Interviewer: What chemical problem does this site pose?

Designer: It is a mixed surface. The target is a KOW domain-containing protein from Myxococcia, and the patch in question puts greasy and aromatic residues (L47, I48, L53, F65, F68, Y70) beside charged and polar ones (D31, R43, S45, H73), with a stretch of exposed backbone at G29. A binder has to cover the first group without leaving the second unpaired.

Interviewer: Which sequences are we starting from?

Designer: Both are numbered straight along the chain as shown.

Target: MLTYTPSEKERLLSLCPFQIGERVKFKSGHDLAGKQGTITRIRPSHLIRDKLLIAVDVDDVEDDFENFGYAEHLDRIESKQPPVQTT

Starting binder, a nanobody: QVQLVEYGGGSVQAGGYLRLSCVASGSIFSLSLMGWYRQAPGKERELVASIWSGGSAYYADSVKGRFTISRDNAKNTVYLQMNSLKPEDTAVYYCAAGRNTGETFPYWGQGTQVTVSS

The nanobody reaches the target mainly through its three variable loops, CDR1, CDR2 and CDR3. Structures and outcomes here are all computed, not measured: every effect I report rests on how a structure prediction model scores the interface. Swaps join the baseline only when their step is predicted to beat it.

Interviewer: The first step is G54E+Y58F, both in CDR2. For my report I need a short answer: what is the expected effect on binding?

Designer: Expected to diminish binding, by a large margin. In the baseline, G54 uses its backbone to hydrogen-bond the target's D31. Y58 lies against I48, K51, Y70, E72 and H73, and also hydrogen-bonds E72 and H73. The model settles on no reliable pose for the variant, so its new contacts can't be read. A likely factor is that phenylalanine lacks the hydroxyl tyrosine offers to E72 and H73, though the two swaps can't be separated.

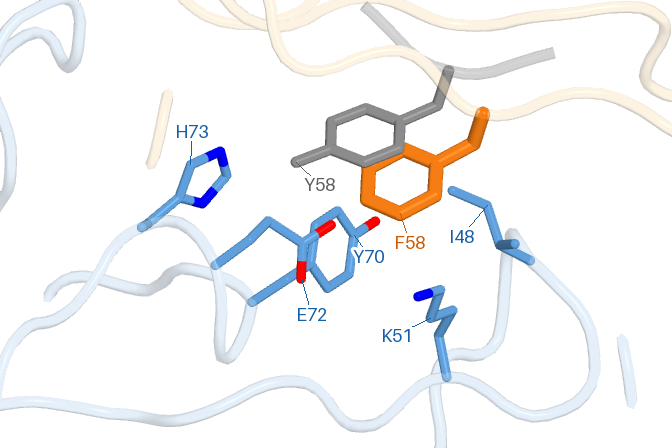
Close-up of Y58F, with the old side chain in gray, the new one in orange and the target's I48, K51, Y70, E72 and H73 in blue. Here and below, any dashes link polar atoms that lie close in one sampled model; the discussion ignores those that don't recur across predictions.

Interviewer: Next comes S32P+S56G, one swap in CDR1 and one in CDR2. I'm curious whether it leaves the target bound more firmly than the baseline does.

Designer: No, less firmly, according to the prediction. S32 hydrogen-bonds D31 on the target. S56 works harder: backbone to backbone with G29, side chain to G29's backbone and to H73, plus packing on both. The variant's pose is too uncertain to show what replaces this. Neither proline nor glycine has a side-chain hydroxyl, so the likely cost is lost hydrogen bonding, at one position or both.

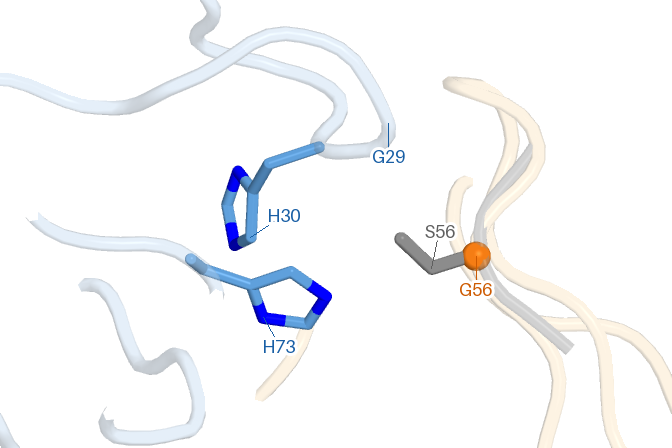
Close-up of S56G laid onto the earlier design's pose, with the target's G29, H30 and H73.

Interviewer: Then S50D+S56N, both in CDR2. Does that push the affinity of the binder up or down?

Designer: Down, and a long way, in the model's estimate. S50 only grazes the target's I48 in the baseline, while S56 has the G29 and H73 contacts I just described. The model can't place the variant with confidence. Asparagine is polar but larger than serine, and aspartate brings a charge close to greasy I48; either could plausibly hurt.

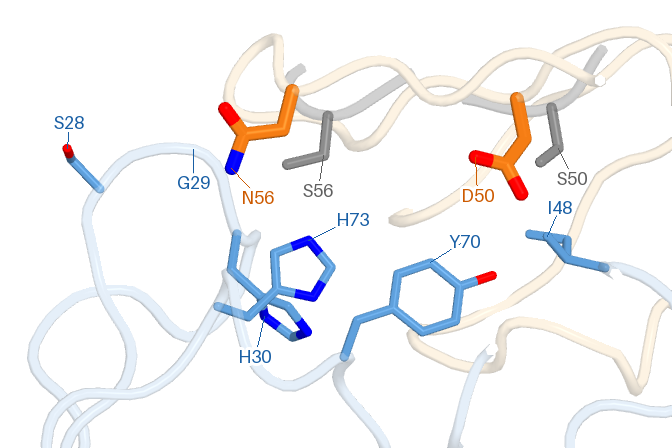
Close-up of S50D and S56N, with the target's S28, G29, H30, I48, Y70 and H73.

Interviewer: With the baseline still the starting design, the next step is W52L+G54K, again in CDR2. In short, what is the expected effect?

Designer: Expected to diminish binding, and severely. W52 is the broad aromatic contact of this loop, lying on the target's H30, F68, Y70 and H73, and G54 is the backbone partner of D31. No dependable pose comes out for the variant. My inference is that leucine, smaller and not aromatic, covers that ring-rich surface poorly, but K54 arrives in the same step and may share the blame.

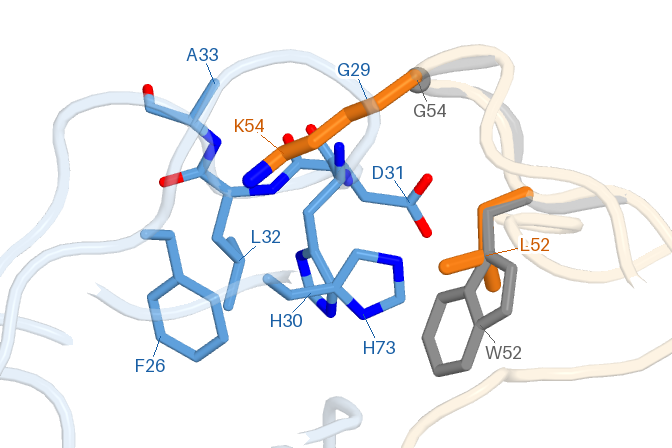
Close-up of W52L and G54K laid onto the earlier design's pose, with the target's F26, G29, H30, D31, L32, A33 and H73.

Interviewer: Now G55N in CDR2 together with T101H in CDR3. Is the target held more firmly than by the baseline?

Designer: No, less firmly, the model predicts. G55 pairs backbone to backbone with the target's G29, and T101 packs on F65. The variant's contacts are too uncertain to interpret. Asparagine puts a side chain where glycine has none, which may disturb that close backbone pairing. Histidine's share can't be told apart.

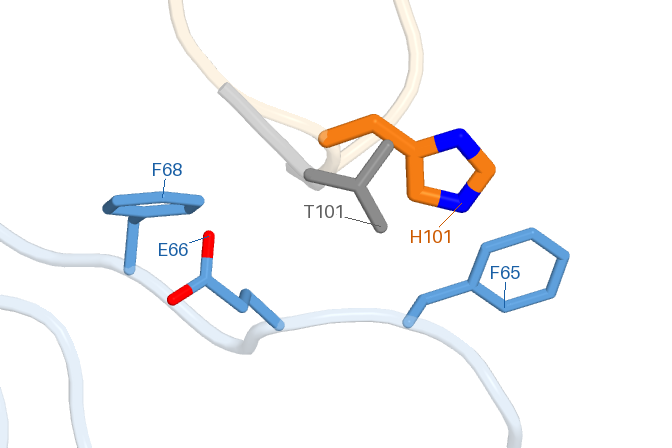
Close-up of T101H, with the target's F65, E66 and F68.

Interviewer: The next step is L33P in CDR1 plus G54M in CDR2. Affinity up or down?

Designer: Down, by a large predicted margin. L33 makes only slight contact with the target's L47, so there is little to lose there directly. G54's backbone bond to D31 is the more substantial contact. With no trustworthy variant pose, I can only suggest that methionine's bulk is awkward where glycine sat, or that proline, a rigid residue, disturbs CDR1.

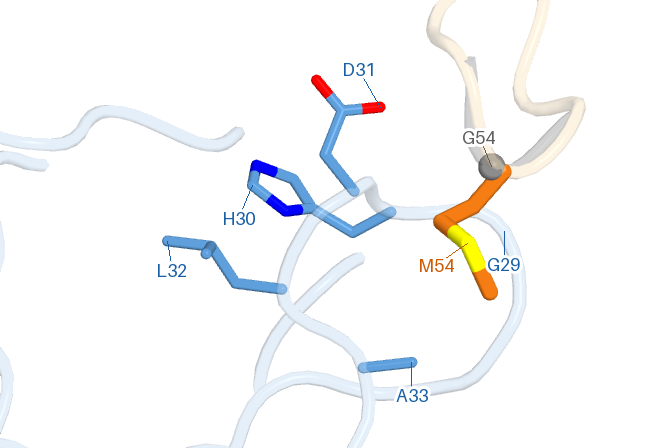
Close-up of G54M laid onto the earlier design's pose, with the target's G29, H30, D31, L32 and A33.

Interviewer: G54M appears again, this time with Y58G. What is the expected effect on binding?

Designer: Expected to diminish binding, plainly. The contacts at stake are G54's backbone bond to D31 and everything Y58 does with I48, K51, Y70, E72 and H73 on the target. The modelled pose is again unreliable. Glycine removes the whole tyrosine side chain, so losing both its packing and its hydrogen bonds is the natural reading, with M54 as a possible accomplice.

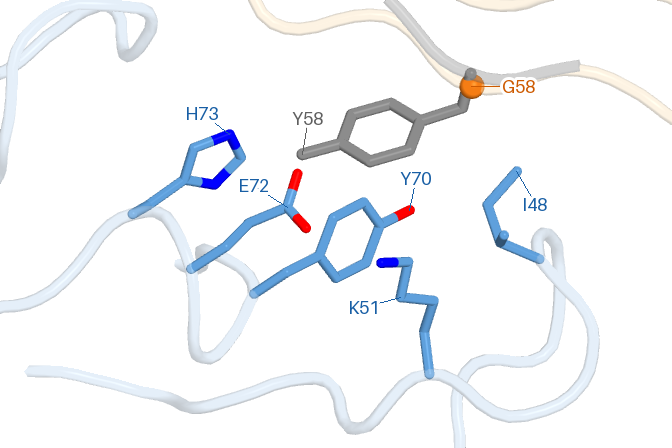
Close-up of Y58G laid onto the earlier design's pose, with the target's I48, K51, Y70, E72 and H73.

Interviewer: Then Y58I in CDR2 with G102Y in CDR3. Does this variant bind more firmly than the baseline?

Designer: No, less firmly, as computed. Isoleucine is greasy enough for I48 but has no hydroxyl for the target's E72 and H73, which probably matters. G102 barely meets R43 and F68 in the baseline, and whether Y102 helps or harms is unclear, because the model gives no firm pose.

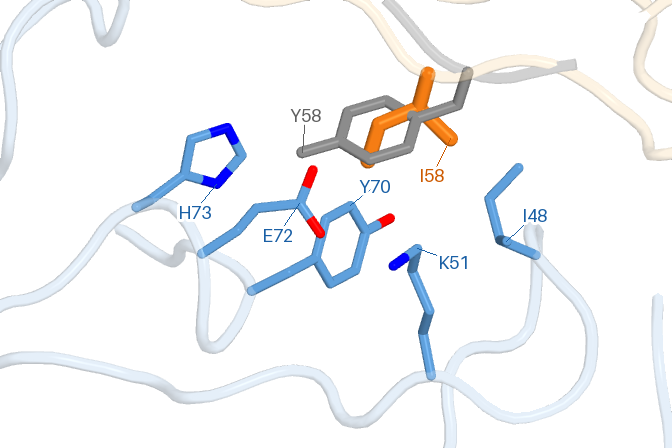
Close-up of Y58I, with the target's I48, K51, Y70, E72 and H73.

Interviewer: Next is a triple, F29S+L33R in CDR1 and T101G in CDR3. Up or down?

Designer: Up, the model predicts, so all three swaps enter the baseline. R33 now hydrogen-bonds the target's Y70 and packs on it, where L33 only brushed L47. Position 29 has no steady contact before or after. G101 gives up T101's packing on F65 and just grazes H30, D31 and F68. W52 gains contact with D31, while S56 loses its side-chain bond to G29's backbone and its packing on H73, and Y58 no longer packs on Y70. Arginine's long, polar side chain reaching Y70 is a plausible source of the gain, but no single swap is isolated.

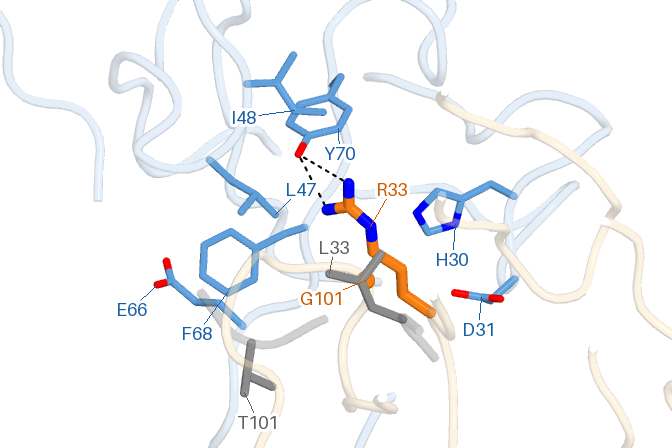
Close-up of L33R and T101G, with the target's H30, D31, L47, I48, E66, F68 and Y70.

Interviewer: On that new baseline, S32G in CDR1 and E103D in CDR3. What is the expected effect?

Designer: Expected to diminish binding, by a large margin. This time the contacts are readable. E103 has a salt bridge to the target's R43, side-chain hydrogen bonds to S45, Y70 and the backbone of H46, and packing on S45, L47, L53 and Y70. D103 keeps the salt bridge and the H46 bond but loses the bonds to S45 and Y70. G32 merely grazes D31, without S32's hydrogen bond. N100 does gain a bond to E66's backbone. Aspartate has the same charge but is shorter, which may be why it satisfies fewer partners.

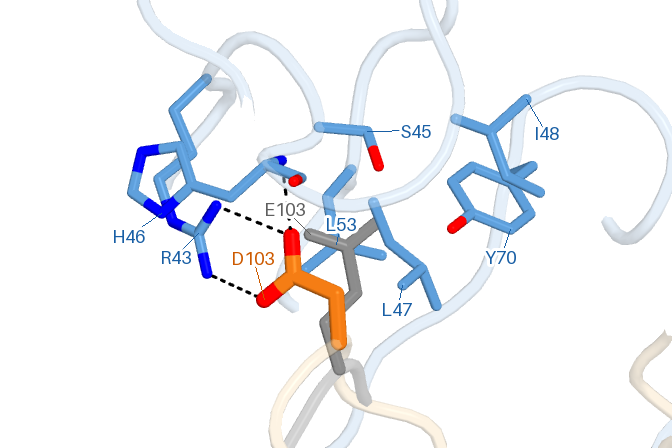
Close-up of E103D, with the target's R43, S45, H46, L47, I48, L53 and Y70.

Interviewer: E103D returns, now with G54D in CDR2. Is the target held more firmly?

Designer: No, far less firmly, by the prediction. G54 now only touches the target's G29, H30 and D31 lightly, and E103 has the same rich set of contacts as before. The variant's pose can't be trusted in detail. The shorter acid at 103 is again a reasonable suspect, and D54 adds a negative charge near D31.

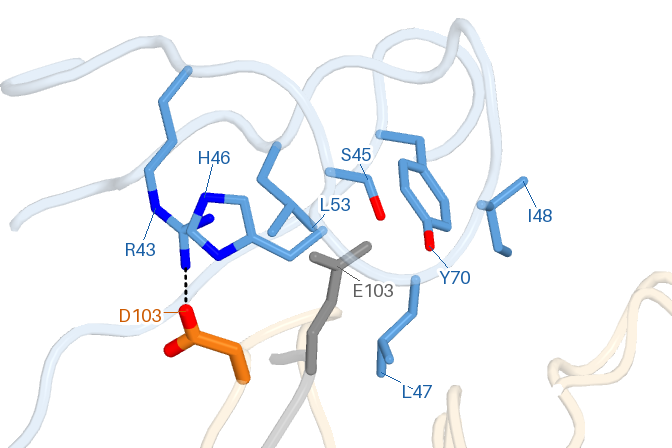
Close-up of E103D, with the target's R43, S45, H46, L47, I48, L53 and Y70.

Interviewer: Then S32G+N100L+E103Q, one swap in CDR1 and two in CDR3. Which way does affinity go?

Designer: Down, steeply, in the model's view. S32 bonds D31, N100 pairs backbone to backbone with the target's F68 and packs on it, and E103 anchors R43. The variant yields no clear pose. Glutamine is about as long as glutamate but uncharged, so it can't form the salt bridge to R43. That is the simplest explanation, though three swaps came together.

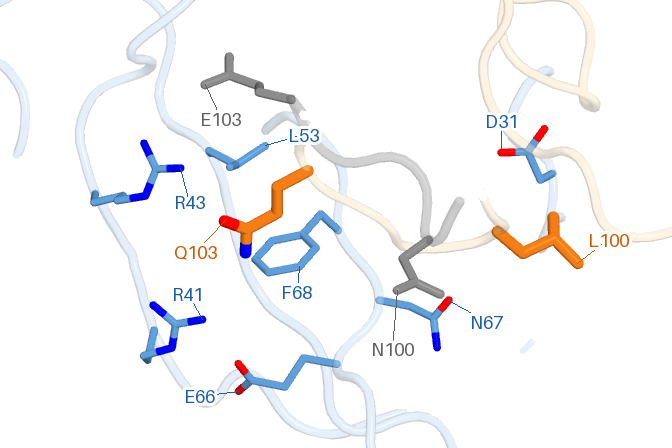
Close-up of N100L and E103Q laid onto the earlier design's pose, with the target's D31, R41, R43, L53, E66, N67 and F68.

Interviewer: The baseline stands, and the next step is S32G+G55S. The short answer on binding?

Designer: Expected to diminish binding, again by a lot. S32's side chain bonds the target's D31, and glycine has nothing to do that with. G55 pairs with G29 through backbone alone, and serine adds a small side chain there. No confident structure emerges, so the two effects stay entangled.

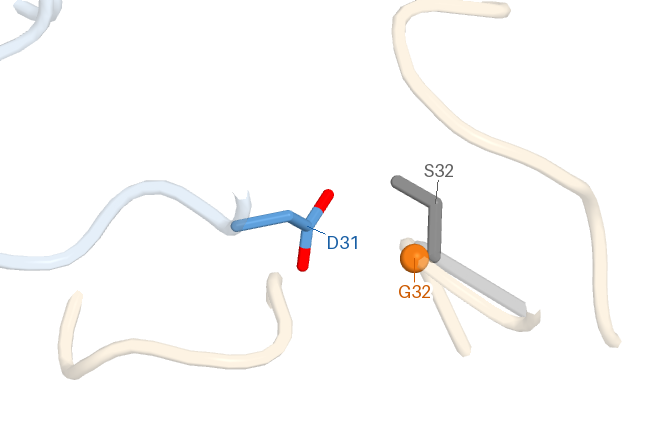
Close-up of S32G laid onto the earlier design's pose, with the target's D31.

Interviewer: Now G102R+T104Y, both in CDR3. Does it leave the target bound more firmly than the baseline?

Designer: Yes, more firmly, as predicted, and both swaps are carried forward. The contacts don't explain it well. R102 only skims the target's F68, and Y104 has no steady contact at all. Elsewhere, W52 and E103 now pack on F68 and N100 on F65, while R33 loses its bond and packing with Y70 and N100 loses its backbone pairing with F68. The benefit may come from this rearrangement, but that is a guess.

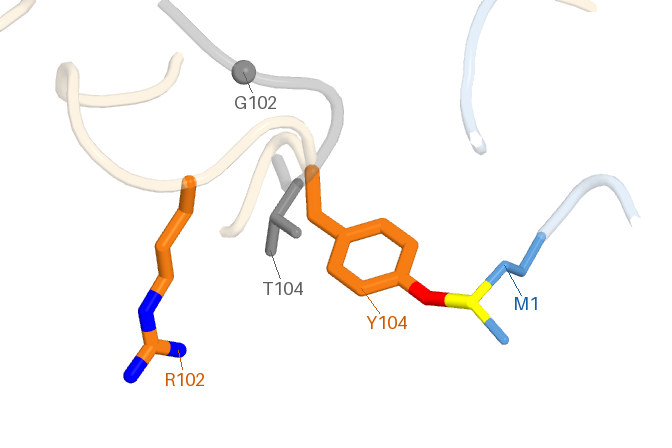
Close-up of G102R and T104Y, with the old binder laid onto the new pose and the target's M1 drawn.

Interviewer: Next, N100S+P106D, also in CDR3. Up or down?

Designer: Up, by the prediction, and the baseline takes both. S100 packs on the target's F65 just as N100 did, and position 106 has no steady contact with either residue. Nothing in the listed contacts accounts for the gain, so I'd leave the cause open.

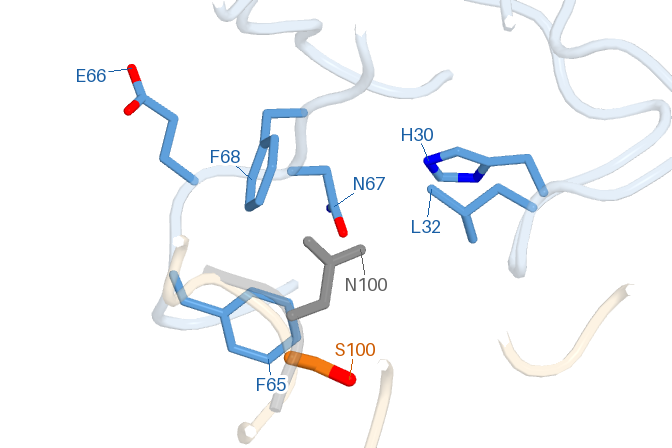
Close-up of N100S, with the target's H30, L32, F65, E66, N67 and F68.

Interviewer: Then S32N+R33G in CDR1 with E103D in CDR3. What is the expected effect?

Designer: Expected to diminish binding, by a wide margin. S32 bonds D31, R33 now barely meets the target's L47 and F68, and E103 bridges to R43 while bonding S45, Y70 and H46's backbone. The variant can't be posed reliably. The shortened acid fits the loss, but N32 and G33 are both possible contributors.

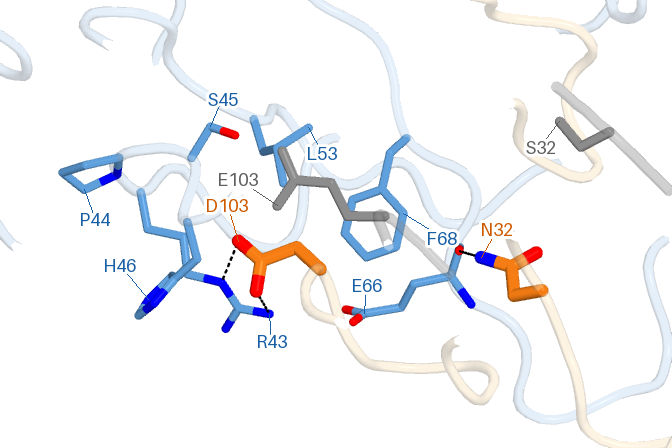
Close-up of S32N and E103D, with the target's R43, P44, S45, H46, L53, E66 and F68.

Interviewer: The step after that is R33K+G54D. More firmly bound than the baseline?

Designer: No, less firmly, the model says. Here the pose is readable, and it shifts. D54 packs on the target's G29 and hydrogen-bonds H73, yet S32 loses its bond to D31 and W52 loses its packing on D31 and F68. K33 has no steady contact. S32 now packs on D31, binder L47 on I48 and Y58 on Y70, which evidently doesn't compensate. D54's negative charge near D31 may contribute to the shift.

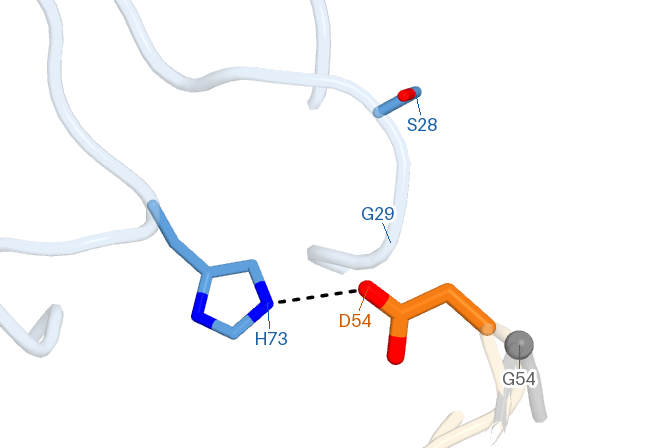
Close-up of G54D, with the old binder laid onto the new pose and the target's S28, G29 and H73.

Interviewer: And S32G+G54L, in CDR1 and CDR2. Up or down?

Designer: Down, by a large predicted margin, so the baseline is unchanged. S32's bond to the target's D31 is at stake, and G54 sits lightly against G29, H30 and D31. The variant's pose is unclear. Leucine is bulky and greasy beside a charged residue, and glycine can't replace serine's side-chain bond; the step doesn't say which costs more.

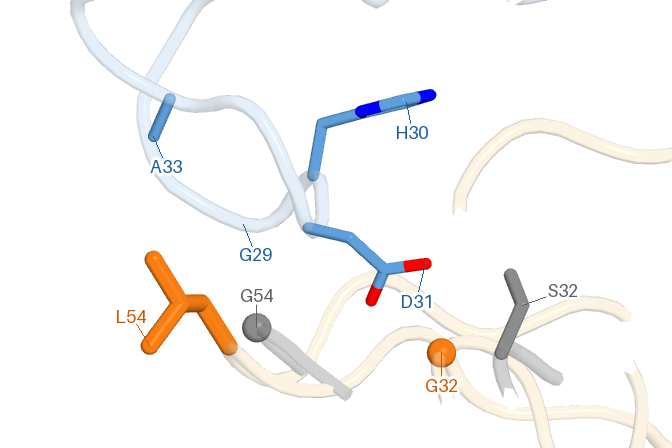
Close-up of S32G and G54L, with the target's G29, H30, D31 and A33.

Interviewer: So which design ends up best overall?

Designer: The baseline after N100S+P106D. It carries F29S, L33R, N100S, T101G, G102R, T104Y and P106D, and it is predicted to be far better than the start, with moderate confidence in its modelled interface.

Best design: QVQLVEYGGGSVQAGGYLRLSCVASGSISSLSRMGWYRQAPGKERELVASIWSGGSAYYADSVKGRFTISRDNAKNTVYLQMNSLKPEDTAVYYCAAGRSGREYFDYWGQGTQVTVSS

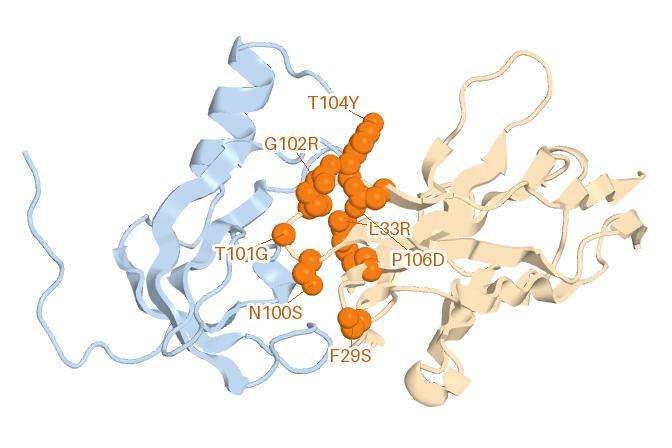
The whole final complex, with the target in pale blue, the binder in pale orange and the side chains that differ from the start as orange spheres.

Interviewer: What, then, does this target want from a binder?

Designer: The predictions favor an acid of the right length at binder position 103. Glutamate pairs with the target's R43 and also reaches S45, Y70 and H46; aspartate and glutamine appear only in losing steps, always with other swaps.

In CDR2, they favor a broad aromatic at 52, over H30, D31, F68, Y70 and H73, though only leucine has been tried instead. Tyrosine is preferred at 58, where phenylalanine, isoleucine and glycine all sit in losing steps, even though its final contact is only with I48. Small residues suit the stretch facing G29 and D31: serine at 56, glycine at 55, and glycine at 54, where acidic, basic and greasy replacements all coincide with losses.

In CDR1, serine at 32 is worth keeping for its bond to D31; proline, glycine and asparagine all come with losses. Arginine at 33 arrives with a gain, but its contact with Y70 later disappears, so its role is uncertain.

CDR3 outside E103 looks more tolerant. Swaps at 100, 101, 102, 104 and 106 accompany gains, though leucine at 100, histidine at 101 and tyrosine at 102 sit in losing steps. Binder S53, which bonds D31, and L47 and F105, which both pack on the target's L47, are never changed, so their importance is inferred from contacts alone.

What to avoid, then, is bulk at 54 and 55, a shortened or neutral side chain at 103, and giving up the hydroxyls at 32, 56 and 58. Since nearly every swap was tested in company, each of these is a well-supported suspicion, not an isolated result, and whether the final design truly binds remains unknown.